The target was an HTH gntR-type domain-containing protein from Streptomycetaceae.

Target sequence: MNIDRSVPVWPQVADELRRRLDAGRYAAGERFPGTVDIAAEFKVSQSTAQKAVVALRKEGLLYTVLGQGSFVAEK

Starting antibody Fv, numbered sequentially along each chain: VH: QVQLVQSGAEVKKPGASVKVSCKAFGYTFTGYDIHWVRQAPGQGLEWVGNIVPFNGVSNYAQKFQGRVTMTRDTSISTAYMELSRLRSDDTAVYYCARIAGLGRSLDIWGQGTMVTVSS VL: DIQMTQSPSSVSASVGDRVTIACRASESIPISLNWYQQRPGKAPQLLIYAASILQSGVPSRFSGSGSGTDFTLTINSLQPEDFATYYCQQNDGRPPTFGGGTKLEIK

This is the structural model for those sequences.
């Protein structure tokens, strides 16, 4: 994946993760990768990864269980 | 030490069922999902399905739908895979593996359980 | 399903050689590619995740590269203990799928 660093990075990460969710690559109720994992894969900071995950959560695509991480939301 | 320990080898006849266990040691069992992967003799690796120990949600490869059930008992940190209506082409080593948050990779594997299906 | 094609299916090389194994995905999987080593009679072990990141404890003679559809695993200065079968595996799509394996034999 090619990230354009001349513009905000976290929306680009969110866009790619959204495409994966829309493609059905994750099942509902399944654990979603954490911010450390996302940061390592996309070669971005954890804060960038967190912003992307927060955006997906606000869209209802993910939900978070405190102390356990993020999970793929049911429709 | 972080490890997954599986139940012993099974010999079954066609039409029977088998239930393989996978016990986790050295980490918080509910913090990582468990995937099941099989390998027929001399063949490659094939994904069977997964279970989310935290909430019990399971997902199966389409070819196993209706024949496989994945469960867990969080009180003993153990995952199970049950495969029913066995046939000879189900002969394989069955592995459980933990999926790591880093890269969604299978970072810890059980030692494998040989299931032999023969008449 | 995303098909993973490995080549070659087997390779024979000498200790000290450099070996390269290829893995191709049937559709783009950005860097969502893992490599596993399986020694005879043993479970697979994770070598590399996210195409290029070495798992803790893996010797630096192993390296991974690639993105999109074309990936490689490289072993520099082959050692006797590297006799094994190597599998790539994508985790971008469901189901996760594995390459057919590359058996590395040491002369």
């Amino acid at each position: 994946m090619n990230i354009d660093r001349s513009v905000p990075v976290w929306p680009q990460v969110a866009d790619e993760l959204r495409r994966r969710l829309d493609a059905g690559r994750y099942a509902a109720g399944e654990r979603f990768p954490g911010t450390v994992d996302i940061a390592a894969e996309f070669k971005v900071s954890q804060s960038t990864a967190q912003k992307a995950v927060v955006a997906l959560r606000k869209e209802g695509l993910l939900y978070t269980v405190l102390g356990q991480g993020s999970f793929v939301a049911e429709k | 030490q972080v490890q997954l320990v599986q139940s012993g080898a099974e010999v079954k006849k066609p039409g029977a069922s088998v239930k393989v266990s996978c016990k986790a040691f050295g980490y918080t069992f509910t913090g990582y999902d468990i995937h099941w992967v099989r390998q027929a003799p001399g063949q490659g690796l094939e994904w069977v399905g997964n279970i989310v120990p935290f909430n019990g949600v399971s997902n199966y490869a389409q070819k196993f739908q209706g024949r496989v059930t994945m469960t867990r008992d969080t009180s003993i940190s153990t995952a199970y895979m049950e495969l029913s209506r066995l046939r000879s082409d189900d002969t394989a080593v069955y592995y459980c593996a933990r999926i790591a948050g880093l890269g969604r990779s299978l970072d810890i594997w059980g030692q494998g359980t040989m299931v032999t299906v023969s008449s | 399903d995303i098909q993973m094609t490995q080549s070659p299916s087997s390779v024979s090389a000498s200790v000290g050689d450099r070996v390269t194994i290829a893995c191709r995905a049937s559709e783009s999987i950005p860097i969502s590619l893992n490599w596993y080593q399986q020694r005879p009679g043993k479970a697979p072990q994770l070598l590399i995740y996210a195409a290029s990141i070495l798992q803790s404890g893996v010797p630096s003679r192993f390296s991974g590269s690639g993105s999109g559809t074309d990936f490689t695993l490289t072993i520099n200065s082959l050692q006797p203990e590297d006799f094994a079968t190597y599998y790539c595996q994508q985790n971008d799509g469901r189901p996760p799928t594995f390459g057919g394996g590359t058996k590395l034999e040491i002369k």

All structures and binding effects described here, however plausible, were computed rather than measured.

## Variant 1

Light I31E and R94W replaced an isoleucine that grazed target E41 and an arginine salt-bridged to target E30. The pair was predicted to weaken binding. No reliable pose emerged, although an added carboxylate near E41 could have been repulsive.

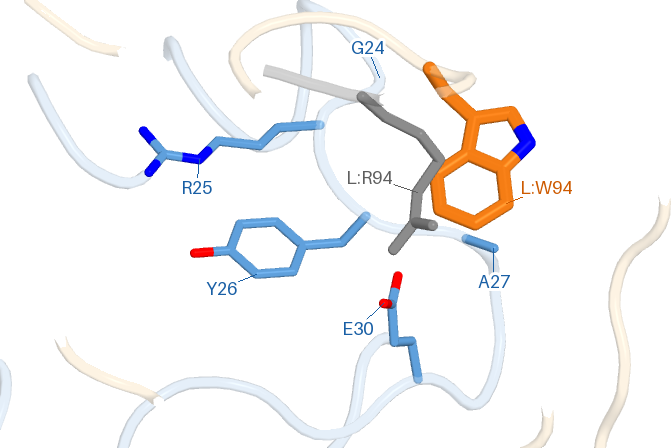
Light R94W is shown with the old side chain in gray, the new one in orange and target G24, R25, Y26, A27 and E30 in blue. Only one of the repeated predictions is pictured each time, with dashes for its possible hydrogen bonds; the text follows the consensus of the predictions, so the two can differ.

## Variant 2

Light D92P removed an aspartate that formed a salt bridge with target R25. Carrying it, the binder was expected to attach far less firmly. The complex could not be modelled with confidence. Besides removing the charge, proline may have distorted the CDR-L3 backbone.

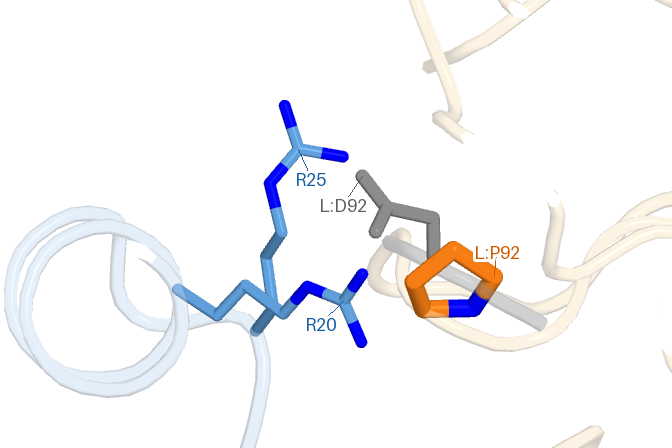
Light D92P is laid onto the baseline pose beside target R20 and R25.

## Variant 3

Heavy T30L altered a residue whose backbone hydrogen-bonded to target R31, and light S32G one with no stable contact. The combination was a predicted loser for binding. Its placement was uncertain, leaving the cause unresolved.

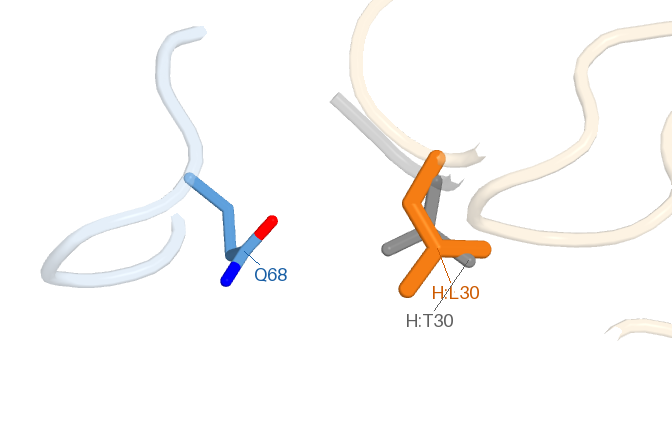
Heavy T30L is shown with target Q68.

## Variant 4

Heavy T30Y and light R94Q changed the residues that bonded to target R31 and E30, respectively. Together they weakened computed binding. No dependable structure was obtained. Both variants lacking heavy T30 fared worse, hinting that a small polar residue suited that position, but neither tested it alone.

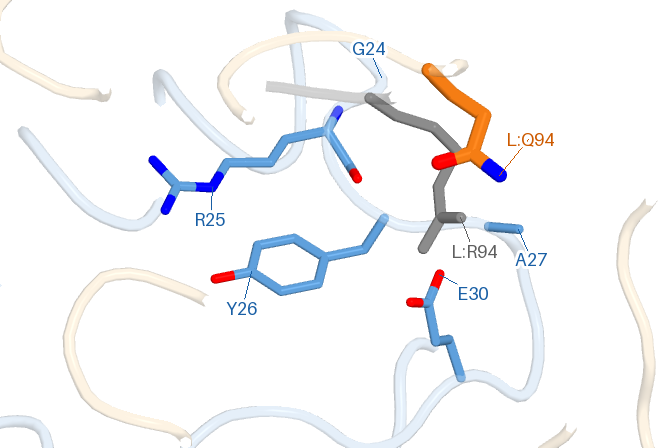
Light R94Q is shown with target G24 to A27 and E30.

## Variant 5

Light R94H alone replaced the arginine paired with target E30. With histidine there, the binder was predicted to attach about as firmly, and the baseline was kept. The histidine lay against target R25, and their backbones shared a hydrogen bond, which may have compensated for the lost salt bridge.

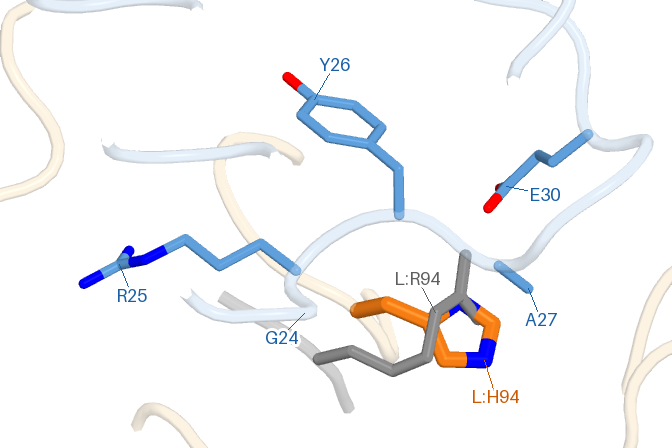
Light R94H is shown with target G24 to A27 and E30.

## Variant 6

Light D92Y and R94K changed both residues of CDR-L3 that formed salt bridges, to target R25 and E30 respectively. The pair counted as a loss for predicted binding and gave no trustworthy pose. Because lysine preserved the positive charge, the bulky, neutral tyrosine was the likelier cause, though it was not isolated.

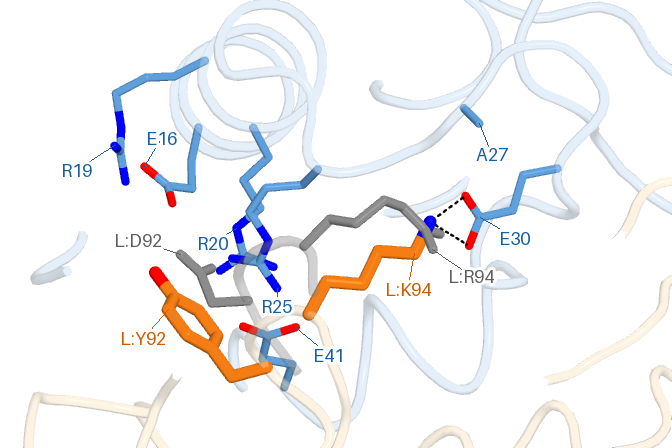
Light D92Y and R94K are shown with target residues including R19, R25 and E30.

## Variant 7

Heavy N50L removed a hydrogen-bond partner of target E30, while light P30A replaced a proline with no persistent contact. They left predicted binding essentially unchanged and were not retained. The leucine only brushed E30, and the alanine target R19, suggesting that the hydrogen bond was dispensable here or its loss was offset.

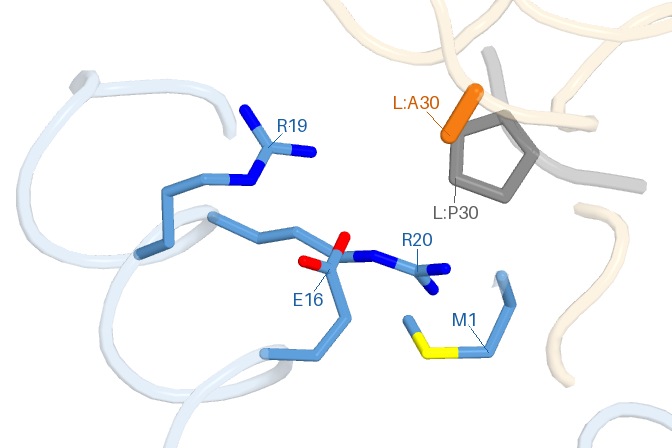
Light P30A is shown with target M1, E16, R19 and R20.

## Variant 8

Heavy D33F and G103L enlarged an aspartate that lightly touched target E30 and R31 and a glycine with no consistent contact. Carrying both, the binder was expected to attach far less firmly. No pose was well supported, and either hydrophobic side chain might have crowded the heavy-chain loops.

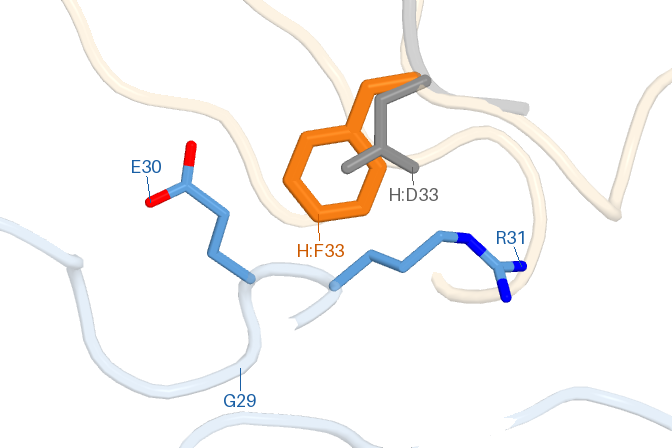
Heavy D33F is laid onto the baseline pose beside target G29, E30 and R31.

## Variant 9

Heavy R104Y and light R94K replaced two arginines salt-bridged to target E30, the former also resting on target Y26. The pair greatly strengthened predicted binding, and this variant became the baseline.

Heavy Y104 packed against target R25 and Y26 and hydrogen-bonded to E30. Light K94 kept the E30 salt bridge, contacted target A27 and hydrogen-bonded to the backbones of target G24 and R25. Elsewhere, light P30 met target R19, and light D92 lost its salt bridge with R25. Tyrosine plausibly suited the cationic R25 better than arginine had, while lysine still balanced E30, but their contributions were not separated.

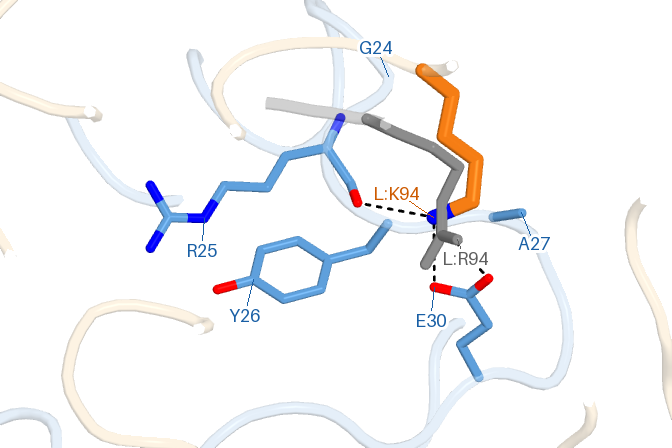
Light R94K is shown with target G24 to A27 and E30.

## Variant 10

Heavy D33E lengthened a side chain hydrogen-bonded to the backbone of target R31, and light G93A replaced a glycine that skimmed target A23, G24 and R25. The combination was roughly neutral for predicted binding and was set aside. The alanine made the same faint contacts. The glutamate lost the hydrogen bond and lay against target E30, a presumably unfavorable pairing of like charges.

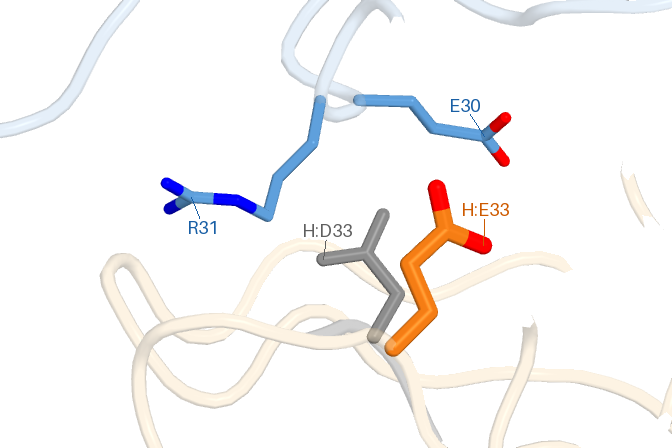
Heavy D33E is shown with target E30 and R31.

## Variant 11

Heavy G31D replaced a glycine whose backbone bonded to target R31, and light N91S an asparagine in marginal contact with target R25. Together they sharply weakened modelled binding. The R31 bond persisted and the serine gained a backbone hydrogen bond to R25, so the contacts did not explain the decline.

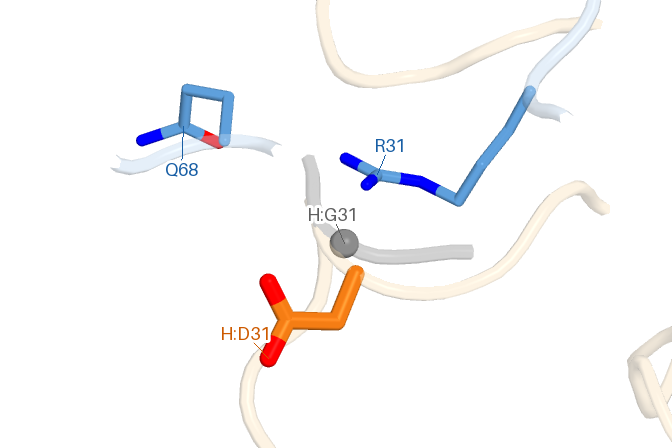
Heavy G31D is shown with target R31 and Q68.

## Variant 12

Light G93D and K94W changed the glycine bordering target A23 to R25 and the lysine engaging target G24, R25, A27 and E30. With both, the binder was predicted to attach much less firmly. Its position could not be established. Exchanging the lysine for a bulky ring while adding an acid probably suited the surroundings of E30 poorly.

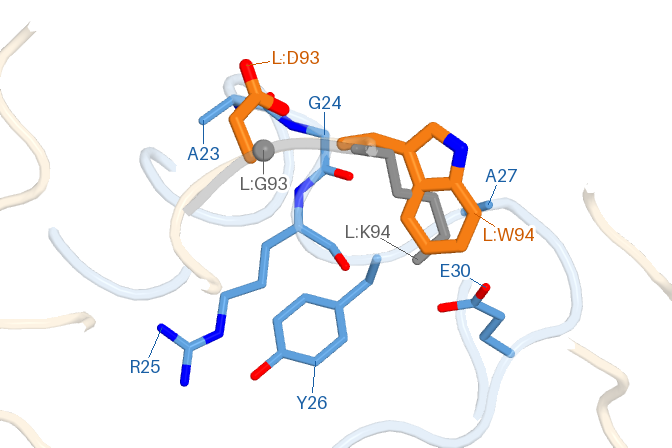
Light G93D and K94W are laid onto the baseline pose beside target A23 to A27 and E30.

## Variant 13

Light G93A, now alone, added a methyl group where glycine had skimmed target A23, G24 and R25. It was a predicted winner for binding and entered the baseline. The contacts were unchanged, so the benefit may have come from a less flexible CDR-L3. The result also implied that heavy D33E had cancelled this gain in variant 10.

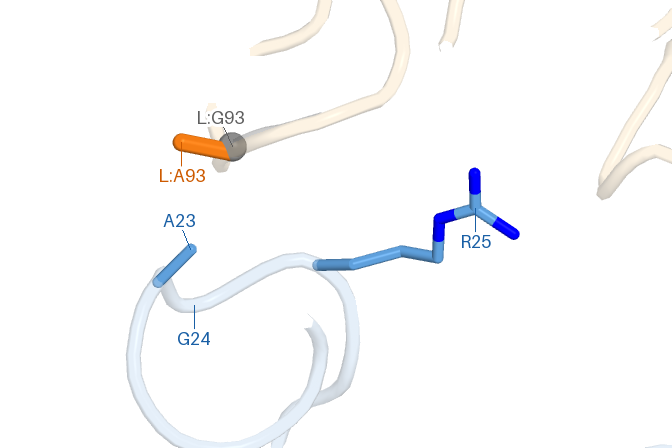
Light G93A is shown with target A23, G24 and R25.

## Variant 14

Heavy Y32I replaced a tyrosine that only grazed target R31. It was predicted to weaken binding. Isoleucine touched R31 just as lightly, and heavy D33 no longer sat close to the like-charged target E30. Neither observation accounted for the loss, but the ring may have supported the shape of CDR-H1.

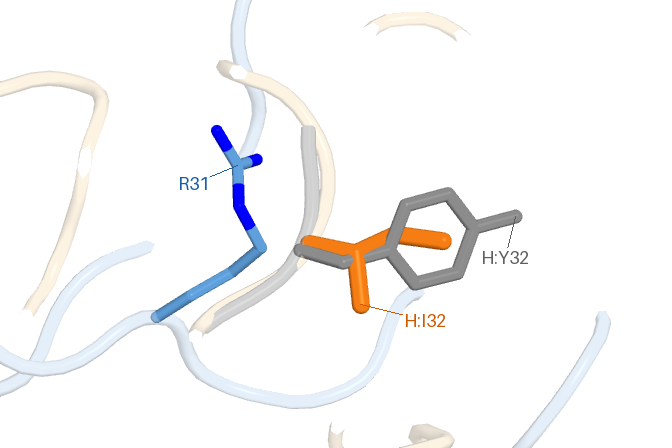
Heavy Y32I is shown with target R31.

## Variant 15

Light I31M and P96F replaced an isoleucine resting on target M1 and a proline with no lasting contact. Carrying both, the binder was expected to attach more firmly, and it became the baseline. The methionine stayed against M1, the phenylalanine packed against target R25, and heavy L102 gained contact with target A40 and E41. Broader packing was a likely reason, although neither substitution was tested alone.

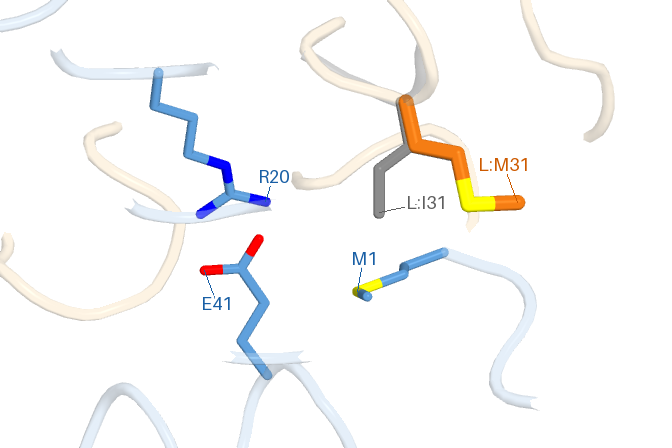
Light I31M is shown with target M1, R20 and E41.

## Variant 16

Heavy V52A shortened a valine lying against target E30, and light S32Y enlarged a serine that brushed target R19 and R25. The pair was a setback for predicted binding.

The tyrosine contacted target E16, R20 and R25, hydrogen-bonding to E16 and R20, and heavy V57 reached target G29. However, the alanine no longer held E30, heavy L102 left target D37, light A50 left target E41, and light N91 lost a hydrogen bond to R25. These losses apparently outweighed the additions.

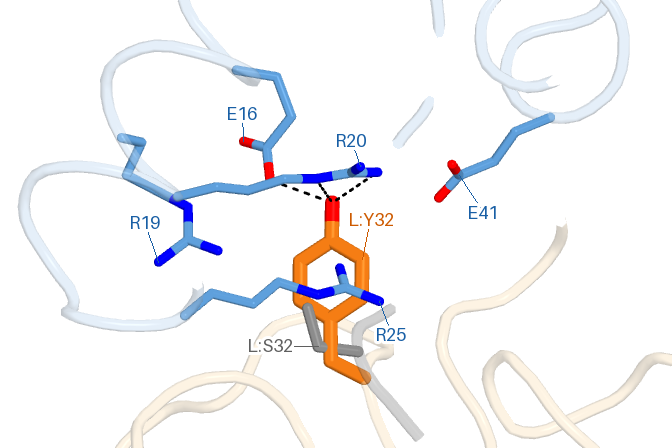
Light S32Y is shown with target E16, R19, R20, R25 and E41.

## Variant 17

Light N91S and D92L changed residues that both hydrogen-bonded to target R25, with the aspartate by now also salt-bridged to target R19. The substitutions weakened computed binding. The R25 bonds survived, the leucine met target A23, and the heavy G103 backbone bonded to target E41. The R19 salt bridge disappeared, however, as did the packing of light P30 on R19 and heavy L102 on target A40. Loss of the acid was a plausible cause, though light N91S, also present in variant 11, could have contributed.

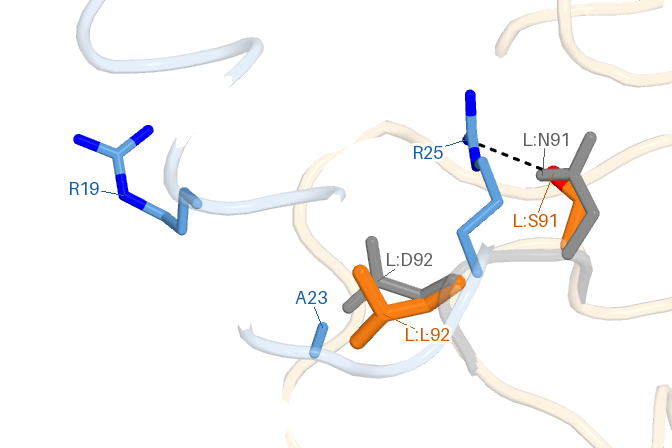
Light N91S and D92L are shown with target R19, A23 and R25.

## Variant 18

Heavy V52I and light P30F enlarged residues resting on target E30 and R19, respectively. With both, the binder was predicted to attach far less firmly. Each kept its partner, but light M31 lost contact with target M1 and light N91 lost its backbone hydrogen bond to target R25. The extra bulk may have displaced the light-chain loops.

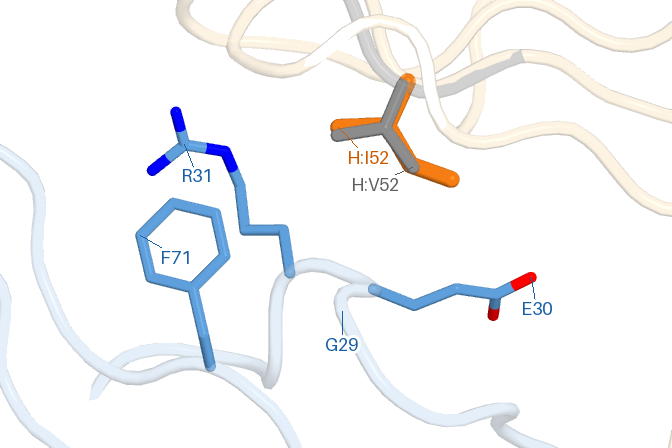
Heavy V52I is shown with target G29, E30, R31 and F71.

## Final design and target preferences

Variant 15 was the best overall, with predicted binding far stronger than that of the start. It carried heavy R104Y and light I31M, G93A, R94K and P96F, and its interface was modelled with confidence.

Final sequence: VH: QVQLVQSGAEVKKPGASVKVSCKAFGYTFTGYDIHWVRQAPGQGLEWVGNIVPFNGVSNYAQKFQGRVTMTRDTSISTAYMELSRLRSDDTAVYYCARIAGLGYSLDIWGQGTMVTVSS VL: DIQMTQSPSSVSASVGDRVTIACRASESIPMSLNWYQQRPGKAPQLLIYAASILQSGVPSRFSGSGSGTDFTLTINSLQPEDFATYYCQQNDAKPFTFGGGTKLEIK

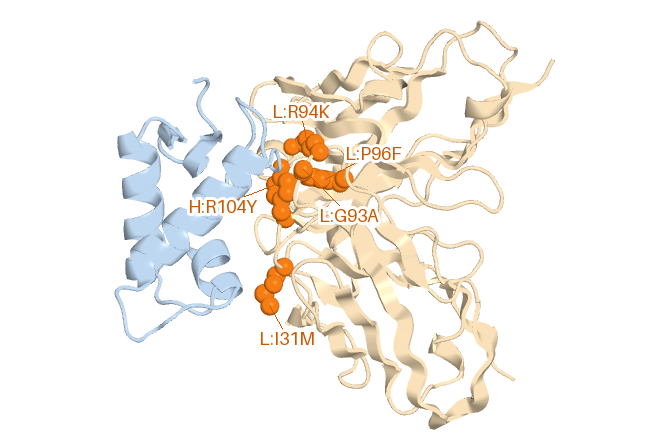
The final complex is shown with the target in pale blue, the binder in pale orange and side chains differing from the start as orange spheres.

The predictions favored a binder that enclosed the target loop from G24 to R31. Target R25 was best served by aromatic rings at heavy 104 and light 96, alongside hydrogen bonds from light N91 and the light D92 backbone. Target E30 paired with lysine at light 94, accepted hydrogen bonds from heavy N50, N59 and Y104, and rested on heavy V52. Small residues at heavy 30, 31 and 33 held target R31 through hydrogen bonds involving backbone atoms.

Around this loop, the favored design placed an acid at light 92 against target R19 and alanine at light 93. Nonpolar side chains covered the flanks: heavy F54 on target V65, Q68 and F71, heavy L102 on target D37, A40 and E41, light A50 and I53 on E41, and light P30 and M31 on target R19 and M1, respectively.

The predictions most directly disfavored proline at light 92 and isoleucine at heavy 32. Paired substitutions also argued, less conclusively, against tryptophan at light 94, serine at light 91, other uncharged residues at light 92, larger side chains at heavy 30, 31 or 33, and any of the tested size changes at heavy 52. New contacts were no assurance of better predicted binding, particularly when established ones were displaced.